A histidine from the signature motif of the metallo-beta-lactamase superfamily sits on a loop of our target, a bacterial member of that superfamily. Around it lie the loops and helices that a nanobody is modelled to cover.

Target sequence: MIILQYGHTKTYFINGLLIDTDYAGTINQFFKCIKENNININDIKYILATHYHPDHIGIVPELMKLGIKLIVIDIQKDYIHFSDNIYKKDKLPFEPIDESKIIILPINKGREFFKSLNIDGEIISTTSHSNDSITIIFDNGDCIIGDIEPESYIDIYKGNNKLKEDWDKINSYNPKKIYYSHH

Starting nanobody: QVQLVESGGGLVQAGGSLRLSCAASESTLFVQYMGWFRQAPGPEREFVATIDWWRGGTYYRNSVKGRFTISRDNAKNTVYLQMNNMKPEDTAVYYCAAKGPPRRLIGPDADYWGQGTQVTVSS

Predicted structure:
């Protein structure tokens, strides 16, 4: 697994799969970053977003124009346009994701999809940060959790049940290494 | 870089109201959270209120809940703190703060701080 940093958000690359992107306007920094990591653009087959906030999907439309396929988990379907108005306010050149070119994947088919890429892992819902947030659990104990708040934050708020539920799910897999999007 | 400018501080009698404003000088695309902290005489800035620009959620310190309201004007890149039924213990320097994703702005870990505006509540 290769960690790509070309802005504010970490992008993960494994076996032709990108996990997350950065903000719109970072496409040239992305191209420089993959070249420095010996990744050819033609080796990138799929994009999977942990969730559809501006800092995780900003270059997705541009990468889709290059023929890279966006995998949308079923719980994310209603959120693929969440960031459109946020970008419109800032008048950045951001095109909405083309729904005619997406692949909808049921979350319970994540393991089968990953196996087709020689990835051993699965996808779980972890919705304390946003209703469309997912976590990727690799069988080696690596976890990509997106923007879920640290486990220590459970005790800061009484009744922080949704964050506790997310961490109970993640911990049930006995994680060895947690990958955040910004740290 | 985001620059934050507070205004609206001053002197108010107990039970009175003030409205603070904080304008961001540039695009707030990289800012998910904006909010208010305050510092009375003492070492620490305490959380007052925060708003999530992207999701619209608001969070308040318990001692101000029901008296203070945080709001925003997206077109002006401005947050407001409406402070009603003010008490002498609300006397402090109030700081505007802003932070990018992912964590809520409830601790003193902001990415950007304003210069502060004095609020004094006379008894």
């Amino acid at each position: 697994m290769i960690i790509l940093q070309y802005g504010h958000t970490k992008t993960y690359f494994i076996n032709g799969l990108l996990i997350d992107t950065d903000y719109a306007g970072t496409i040239n920094q992305f191209f420089k970053c993959i070249k420095e990591n010996n990744i050819n653009i033609n080796d990138i087959k799929y994009i999977l977003a942990t969730h559809y906030h501006p800092d995780h999907i900003g270059i997705v439309p541009e990468l889709m124009k290059l023929g890279i396929k966006l995998i949308v988990i079923d719980i994310q379907k209603d959120y693929i346009h969440f960031s459109d108005n946020i970008y419109k306010k800032d008048k950045l050149p951001f095109e909405p994701i083309d729904e005619s070119k997406i692949i909808i994947l049921p979350i319970n088919k994540g393991r089968e999809f990953f196996k087709s890429l020689n990835i051993d892992g699965e996808i779980i819902s972890t919705t304390s940060h946003s209703n469309d947030s997912i976590t990727i659990i690799f069988d080696n104990g690596d976890c990509i959790i997106g923007d879920i708040e640290p486990e220590s934050y459970i005790d800061i708020y009484k009744g922080n049940n949704k964050l506790k539920e997310d961490w109970d799910k993640i911990n049930s897999y006995n994680p060895k290494k947690i990958y955040y999007s910004h740290h | 870089q985001v620059q934050l400018v507070e205004s609206g501080g001053g002197l108010v009698q107990a039970g009175g109201s003030l409205r603070l404003s904080c304008a961001a000088s540039e695009s707030t695309l990289f800012v998910q959270y904006m909010g208010w902290f305050r510092q009375a005489p003492g070492p620490e800035r305490e959380f007052v209120a925060t708003i999530d620009w992207w999701r619209g959620g608001t969070y308040y310190r318990n001692s101000v809940k029901g008296r203070f309201t945080i709001s925003r004007d997206n077109a002006k890149n401005t947050v407001y703190l409406q402070m009603n039924n003010m008490k002498p213990e609300d006397t402090a320097v109030y700081y505007c703060a802003a932070k990018g994703p992912p964590r809520r702005l409830i601790g003193p870990d902001a990415d950007y701080w304003g210069q502060g505006t004095q609020v004094t509540v006379s008894s």

Nothing here is measured: both the structures and the effects on binding are computed predictions. Residues are numbered sequentially along each chain, without an antibody numbering scheme.

The histidine is target H53, and binder W54 in CDR2 rests against it. CDR1 lies across target Y23, Y87 and D90, while CDR3 runs past target H182, E149 and Y157. Each variant is made from the best design so far, the parent sequence, and compared with it.

Problem. What follows from S27→V/L29→Y/R103→K/R104→D, spread over the binder's CDR1 and CDR3?

Solution. The modelled interaction gets much weaker, and the variant cannot be placed reliably. In the parent, binder S27 hydrogen-bonds to target D90, L29 nestles among target Y23, Y87 and L92, R103 meets target P150 and Y153, and R104 forms a salt bridge with target E149. Aspartate could repel that glutamate, but no single mutation can be blamed.

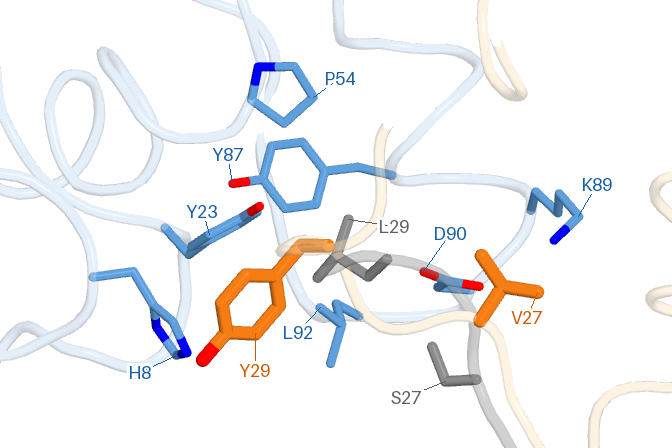
L29→Y and S27→V laid onto the parent's pose near target Y23, Y87 and D90, with old side chains gray, new ones orange and target residues blue. Only one of the repeated predictions is pictured each time, with dashes for its possible hydrogen bonds; the text counts only contacts that most of the models share.

Problem. How does the binder fare with R55→L alone, in CDR2?

Solution. It is strongly disfavored by the calculation. Binder R55 donates a hydrogen bond to the backbone of target H129, which leucine's side chain cannot do. That loss may matter, though the variant yields no dependable structure to inspect.

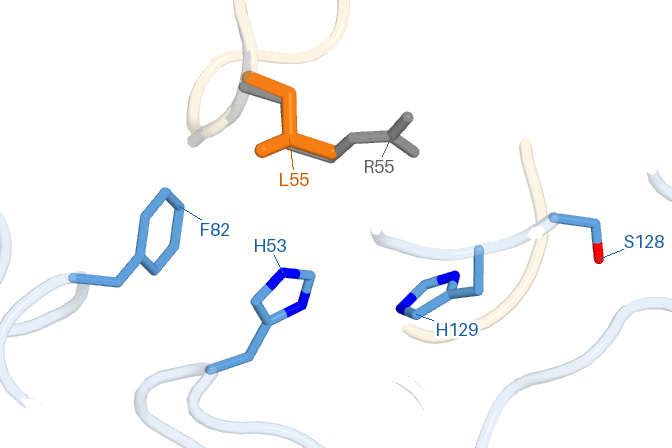
Binder R55→L beside target H53, F82 and H129.

Problem. Suppose a CDR3 glycine acquires a side chain, G107→T. What happens?

Solution. This variant comes out far ahead in the prediction and becomes the parent sequence. Glycine has no lasting contact, whereas threonine leans on target I156, a suitable partner for its methyl group. Elsewhere, binder R55 now meets target H53, and binder Y60 gains a backbone hydrogen bond with target Y157. The branched residue may also steady the loop.

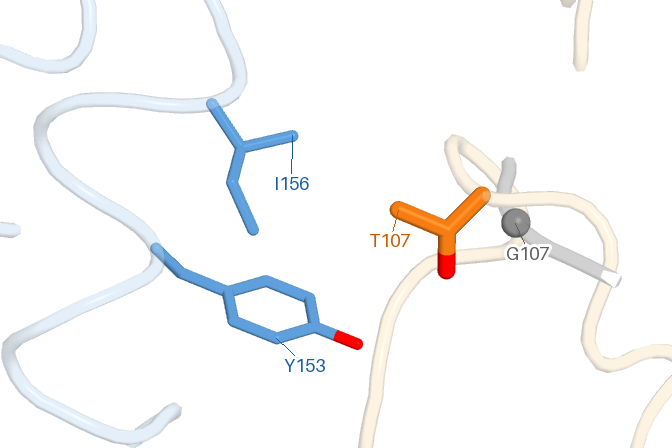
Binder G107→T with target Y153 and I156.

Problem. With T107 in place, what does S27→G/L29→M/W54→Y/K99→Q do across the three CDRs?

Solution. It is predicted to destabilize the complex severely, leaving no trustworthy arrangement. Besides altering the CDR1 contacts, it replaces binder W54, whose broad ring spans target H53, P54, D55, F82 and I86, and binder K99, which grazes target Y153. Tyrosine may cover the tryptophan's patch less well, but that effect is not isolated.

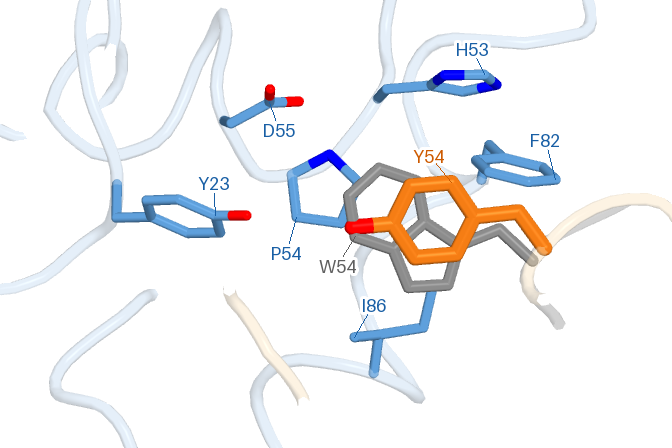
Binder W54→Y among target H53, P54, F82 and I86.

Problem. What about K99→V by itself, at the base of CDR3?

Solution. The mutation is predicted to be very harmful. Lysine only brushes target Y153, and valine keeps no regular contact. Yet binder W54 loses target D55, binder R55 loses target H53, and the bond between binder Y60 and target Y157 disappears. These distant losses suggest that lysine helps position the binding loops.

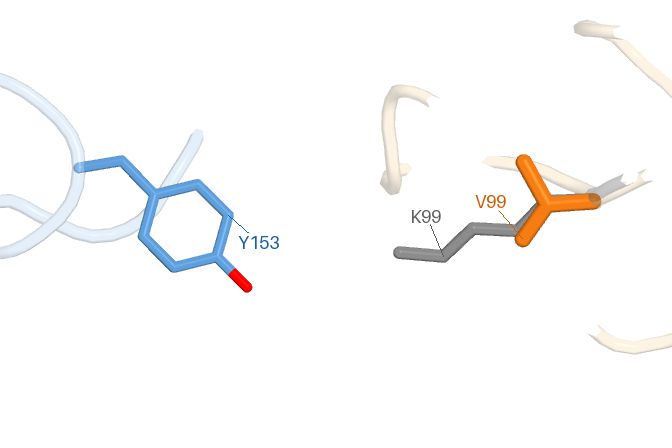
Binder K99→V near target Y153.

Problem. Where does L29→F/F30→R/K99→S/P102→S, in CDR1 and CDR3, land?

Solution. Far behind in the prediction, with no settled placement. In the parent, binder F30 lies against target H8 and Y23, and binder P102 against target D147 and H182. Swapping an aromatic ring for a charge may hurt, as may enlarging L29 or again removing K99.

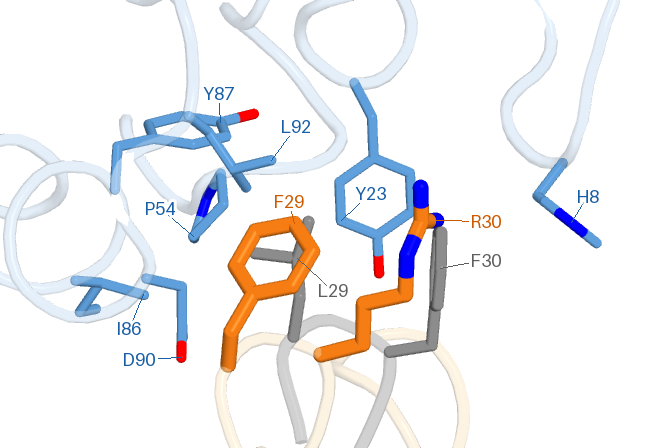
Binder L29→F and F30→R around target H8, Y23 and Y87.

Problem. How does the interface respond to L29→F/P101→G/R104→G/T107→E, in the same loops?

Solution. The calculation heavily disfavors it and leaves its contacts unresolved. Binder P101 has only glancing contacts, but R104→G removes the side chain that pairs with target E149 and hydrogen-bonds to target N160. T107→E also puts a charge where the parent meets nonpolar target I156, and the glycines may loosen CDR3. Any of these, or the larger ring at 29, could contribute.

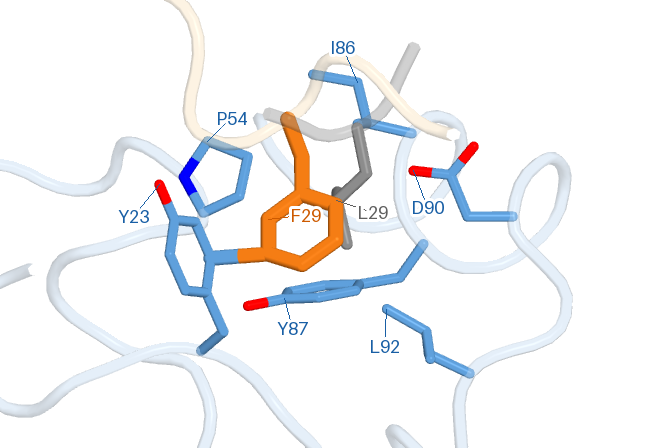
Binder L29→F amid target Y23, I86, Y87 and L92.

Problem. What do you expect from F30→H/R55→G/P102→S/T107→G, which touches every CDR?

Solution. The modelled interaction gets weaker. Binder H30 keeps target Y23 but loses H8, and binder S102 keeps target H182 but loses D147. Binder G55 merely skims target F82, and G107 gives up target I156. Hydrogen bonds to target Y157 and N160 go too. A new backbone bond from binder P101 to target H182 and a contact between binder R103 and target H183 apparently fail to compensate.

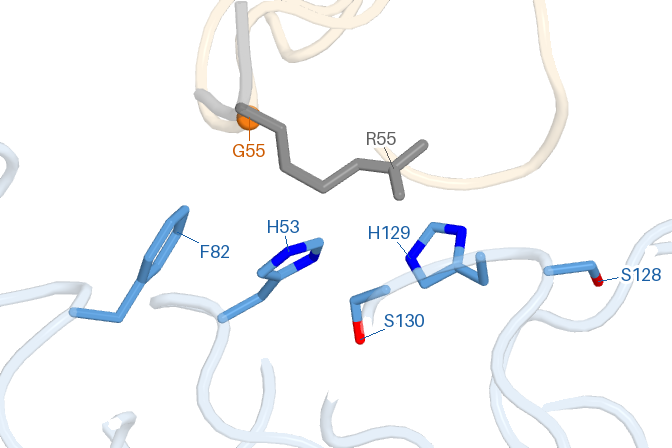
Binder R55→G facing target H53, F82, H129 and S130.

Problem. And S27→R/R55→N/R104→S/I106→T, again across all three loops?

Solution. This combination is predicted to destabilize the complex greatly, and its position on the target is uncertain. Binder I106 normally fills a hydrophobic patch of target Y153, I156 and Y157, which the smaller, polar threonine may suit poorly. Serine cannot preserve the salt bridge to target E149. The mutations at 27 and 55 further cloud the cause.

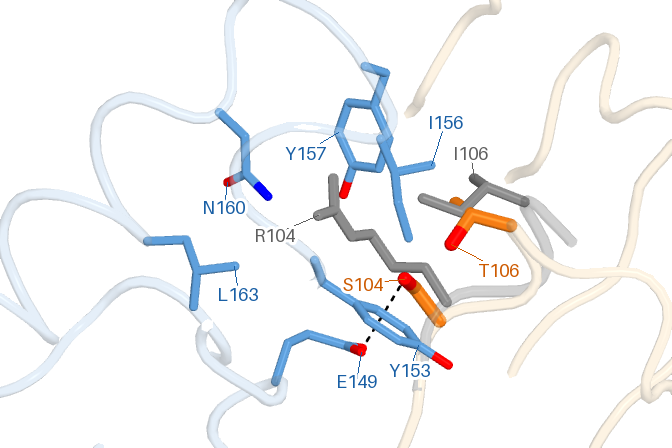
Binder R104→S and I106→T by target E149, Y153, I156 and Y157.

Problem. What does the single CDR1 mutation L29→G do?

Solution. The modelled interaction becomes far weaker. Glycine makes backbone hydrogen bonds with target Y23 and D90, but leucine's packing against target Y23, Y87 and L92 is gone. The likely lesson is that this hollow needs nonpolar bulk, which backbone bonds do not replace.

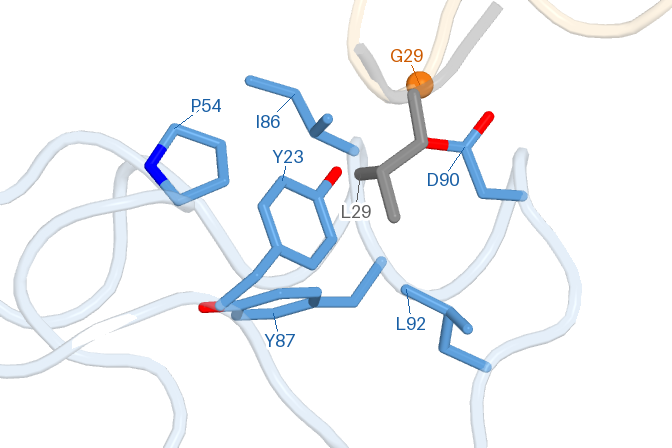
Binder L29→G with target Y23, Y87, D90 and L92.

Problem. Does P102→Y, in CDR3, change the picture?

Solution. It is predicted to be harmless but no real help, so the parent stays. Proline contacts target D147 and H182, while tyrosine here engages only H182. Binder W54 and R55 also lose target D55 and H53, respectively. The contacts alone do not explain the tie.

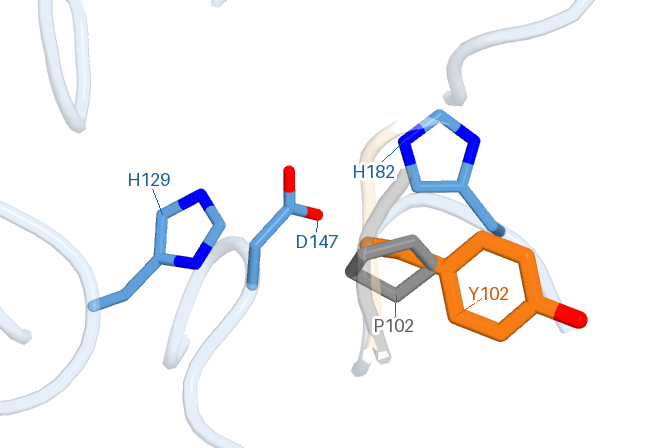
Binder P102→Y near target H129, D147 and H182.

Problem. What if CDR2 takes an aromatic ring through R55→F?

Solution. The prediction is about level, and the mutation is not kept. Phenylalanine retains target H53 and trades H129 and S130 for I86. Binder S27 and N77 lose their hydrogen bonds to target D90 and K89, and binder W54 leaves target F82. The ring's packing may offset these losses, so the bond to target H129 seems dispensable in this parent.

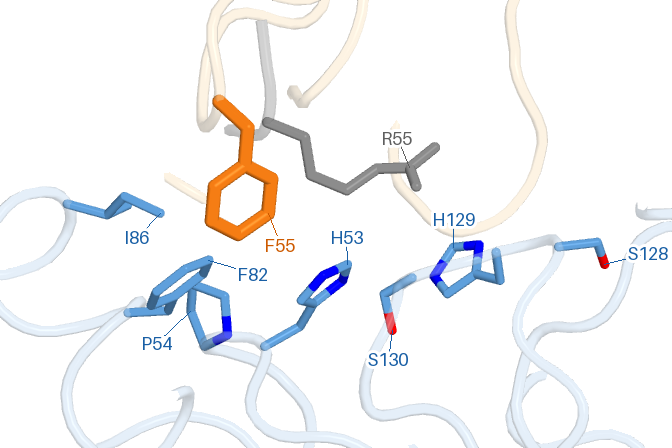
Binder R55→F alongside target H53, F82 and I86.

Problem. What comes of reversing the charge there with R55→E?

Solution. The variant is favored by the calculation and becomes the parent sequence. Glutamate gives up the bond to target H129, hydrogen-bonds to target H53 instead, and fits against H53, F82 and S130. A carboxylate is a natural partner for a histidine NH, which plausibly explains its edge. Phenylalanine and leucine cannot offer this bond, though their differing results, obtained in different parents, remain unexplained.

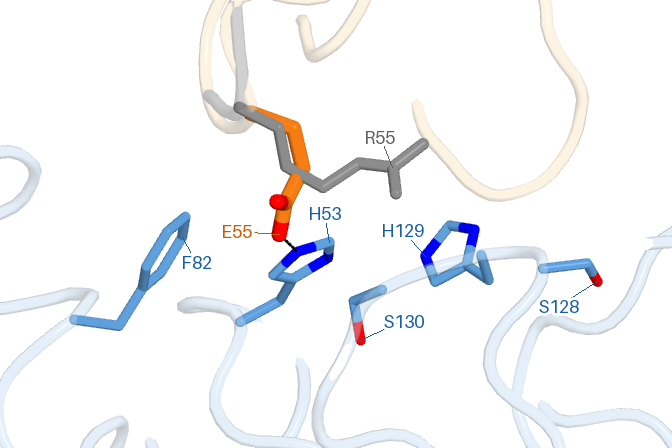
Binder R55→E next to target H53, F82 and S130.

Problem. With E55 and T107 carried forward, how does L29→I/V31→I/G100→R/P102→Y perform in CDR1 and CDR3?

Solution. It is predicted to stabilize the complex, and all four mutations enter the parent sequence. Binder I29 keeps target Y23, Y87 and D90 while exchanging L92 for P54 and I86. Binder Y102 now spreads over target D147, I148, E149, P150, H182 and H183, hydrogen-bonding to the last. Binder positions 31 and 100 make no persistent contact before or after. Binder P101 gains target D55, and F30 loses target H8. Since P102→Y alone is neutral in the earlier parent, its new surroundings may help seat the ring, but the credit belongs to the set.

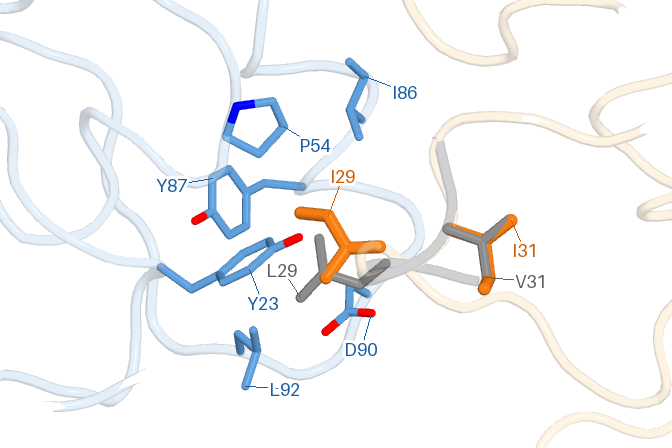
Binder L29→I and V31→I, with target Y23, P54, I86 and Y87.

Problem. What is the effect of S27→H, in CDR1?

Solution. The modelled interaction is essentially unchanged, so serine stays. In this parent, binder S27 only grazes target K89 and D90, and histidine grazes K89 alone, while binder F30 regains target H8. So peripheral a position probably has little to gain or lose.

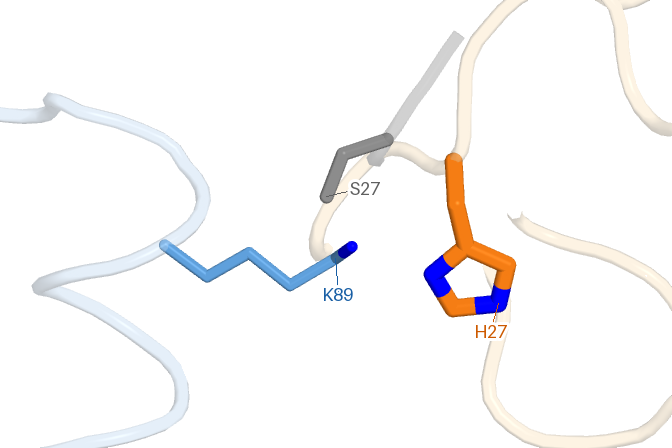
Binder S27→H beside target K89.

The best design carries L29→I/V31→I/R55→E/G100→R/P102→Y/G107→T and comes out far ahead of the start in the prediction, with a well-defined interface.

Final nanobody: QVQLVESGGGLVQAGGSLRLSCAASESTIFIQYMGWFRQAPGPEREFVATIDWWEGGTYYRNSVKGRFTISRDNAKNTVYLQMNNMKPEDTAVYYCAAKRPYRRLITPDADYWGQGTQVTVSS

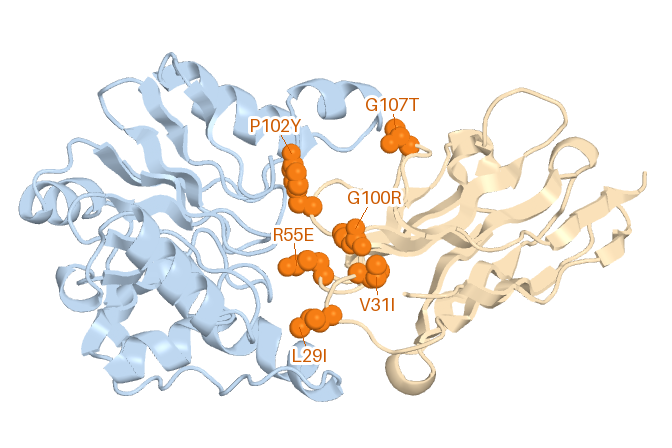
The whole final complex, with the target pale blue, the binder pale orange and side chains that differ from the start as orange spheres.

What, then, does this target want from a binder? In CDR1, the predictions favor a branched hydrophobic residue at 29 against target Y23 and Y87, with F30 beside it. In CDR2, they favor glutamate at 55 to hydrogen-bond with target H53, next to the broad ring of binder W54. In CDR3, they favor threonine at 107 against target I156 and, in the company of the other mutations, tyrosine at 102 reaching target H182 and H183. The favored models also keep binder R104 paired with target E149 and binder I106 against target Y153 and Y157, although neither these two nor F30 and W54 are ever changed alone.

The predictions argue against glycine at binder 29 or 107, valine in place of K99 despite the lysine's slight contact, and leucine at 55, at least in the starting design. They also disfavor most variants that replace several contacting side chains at once.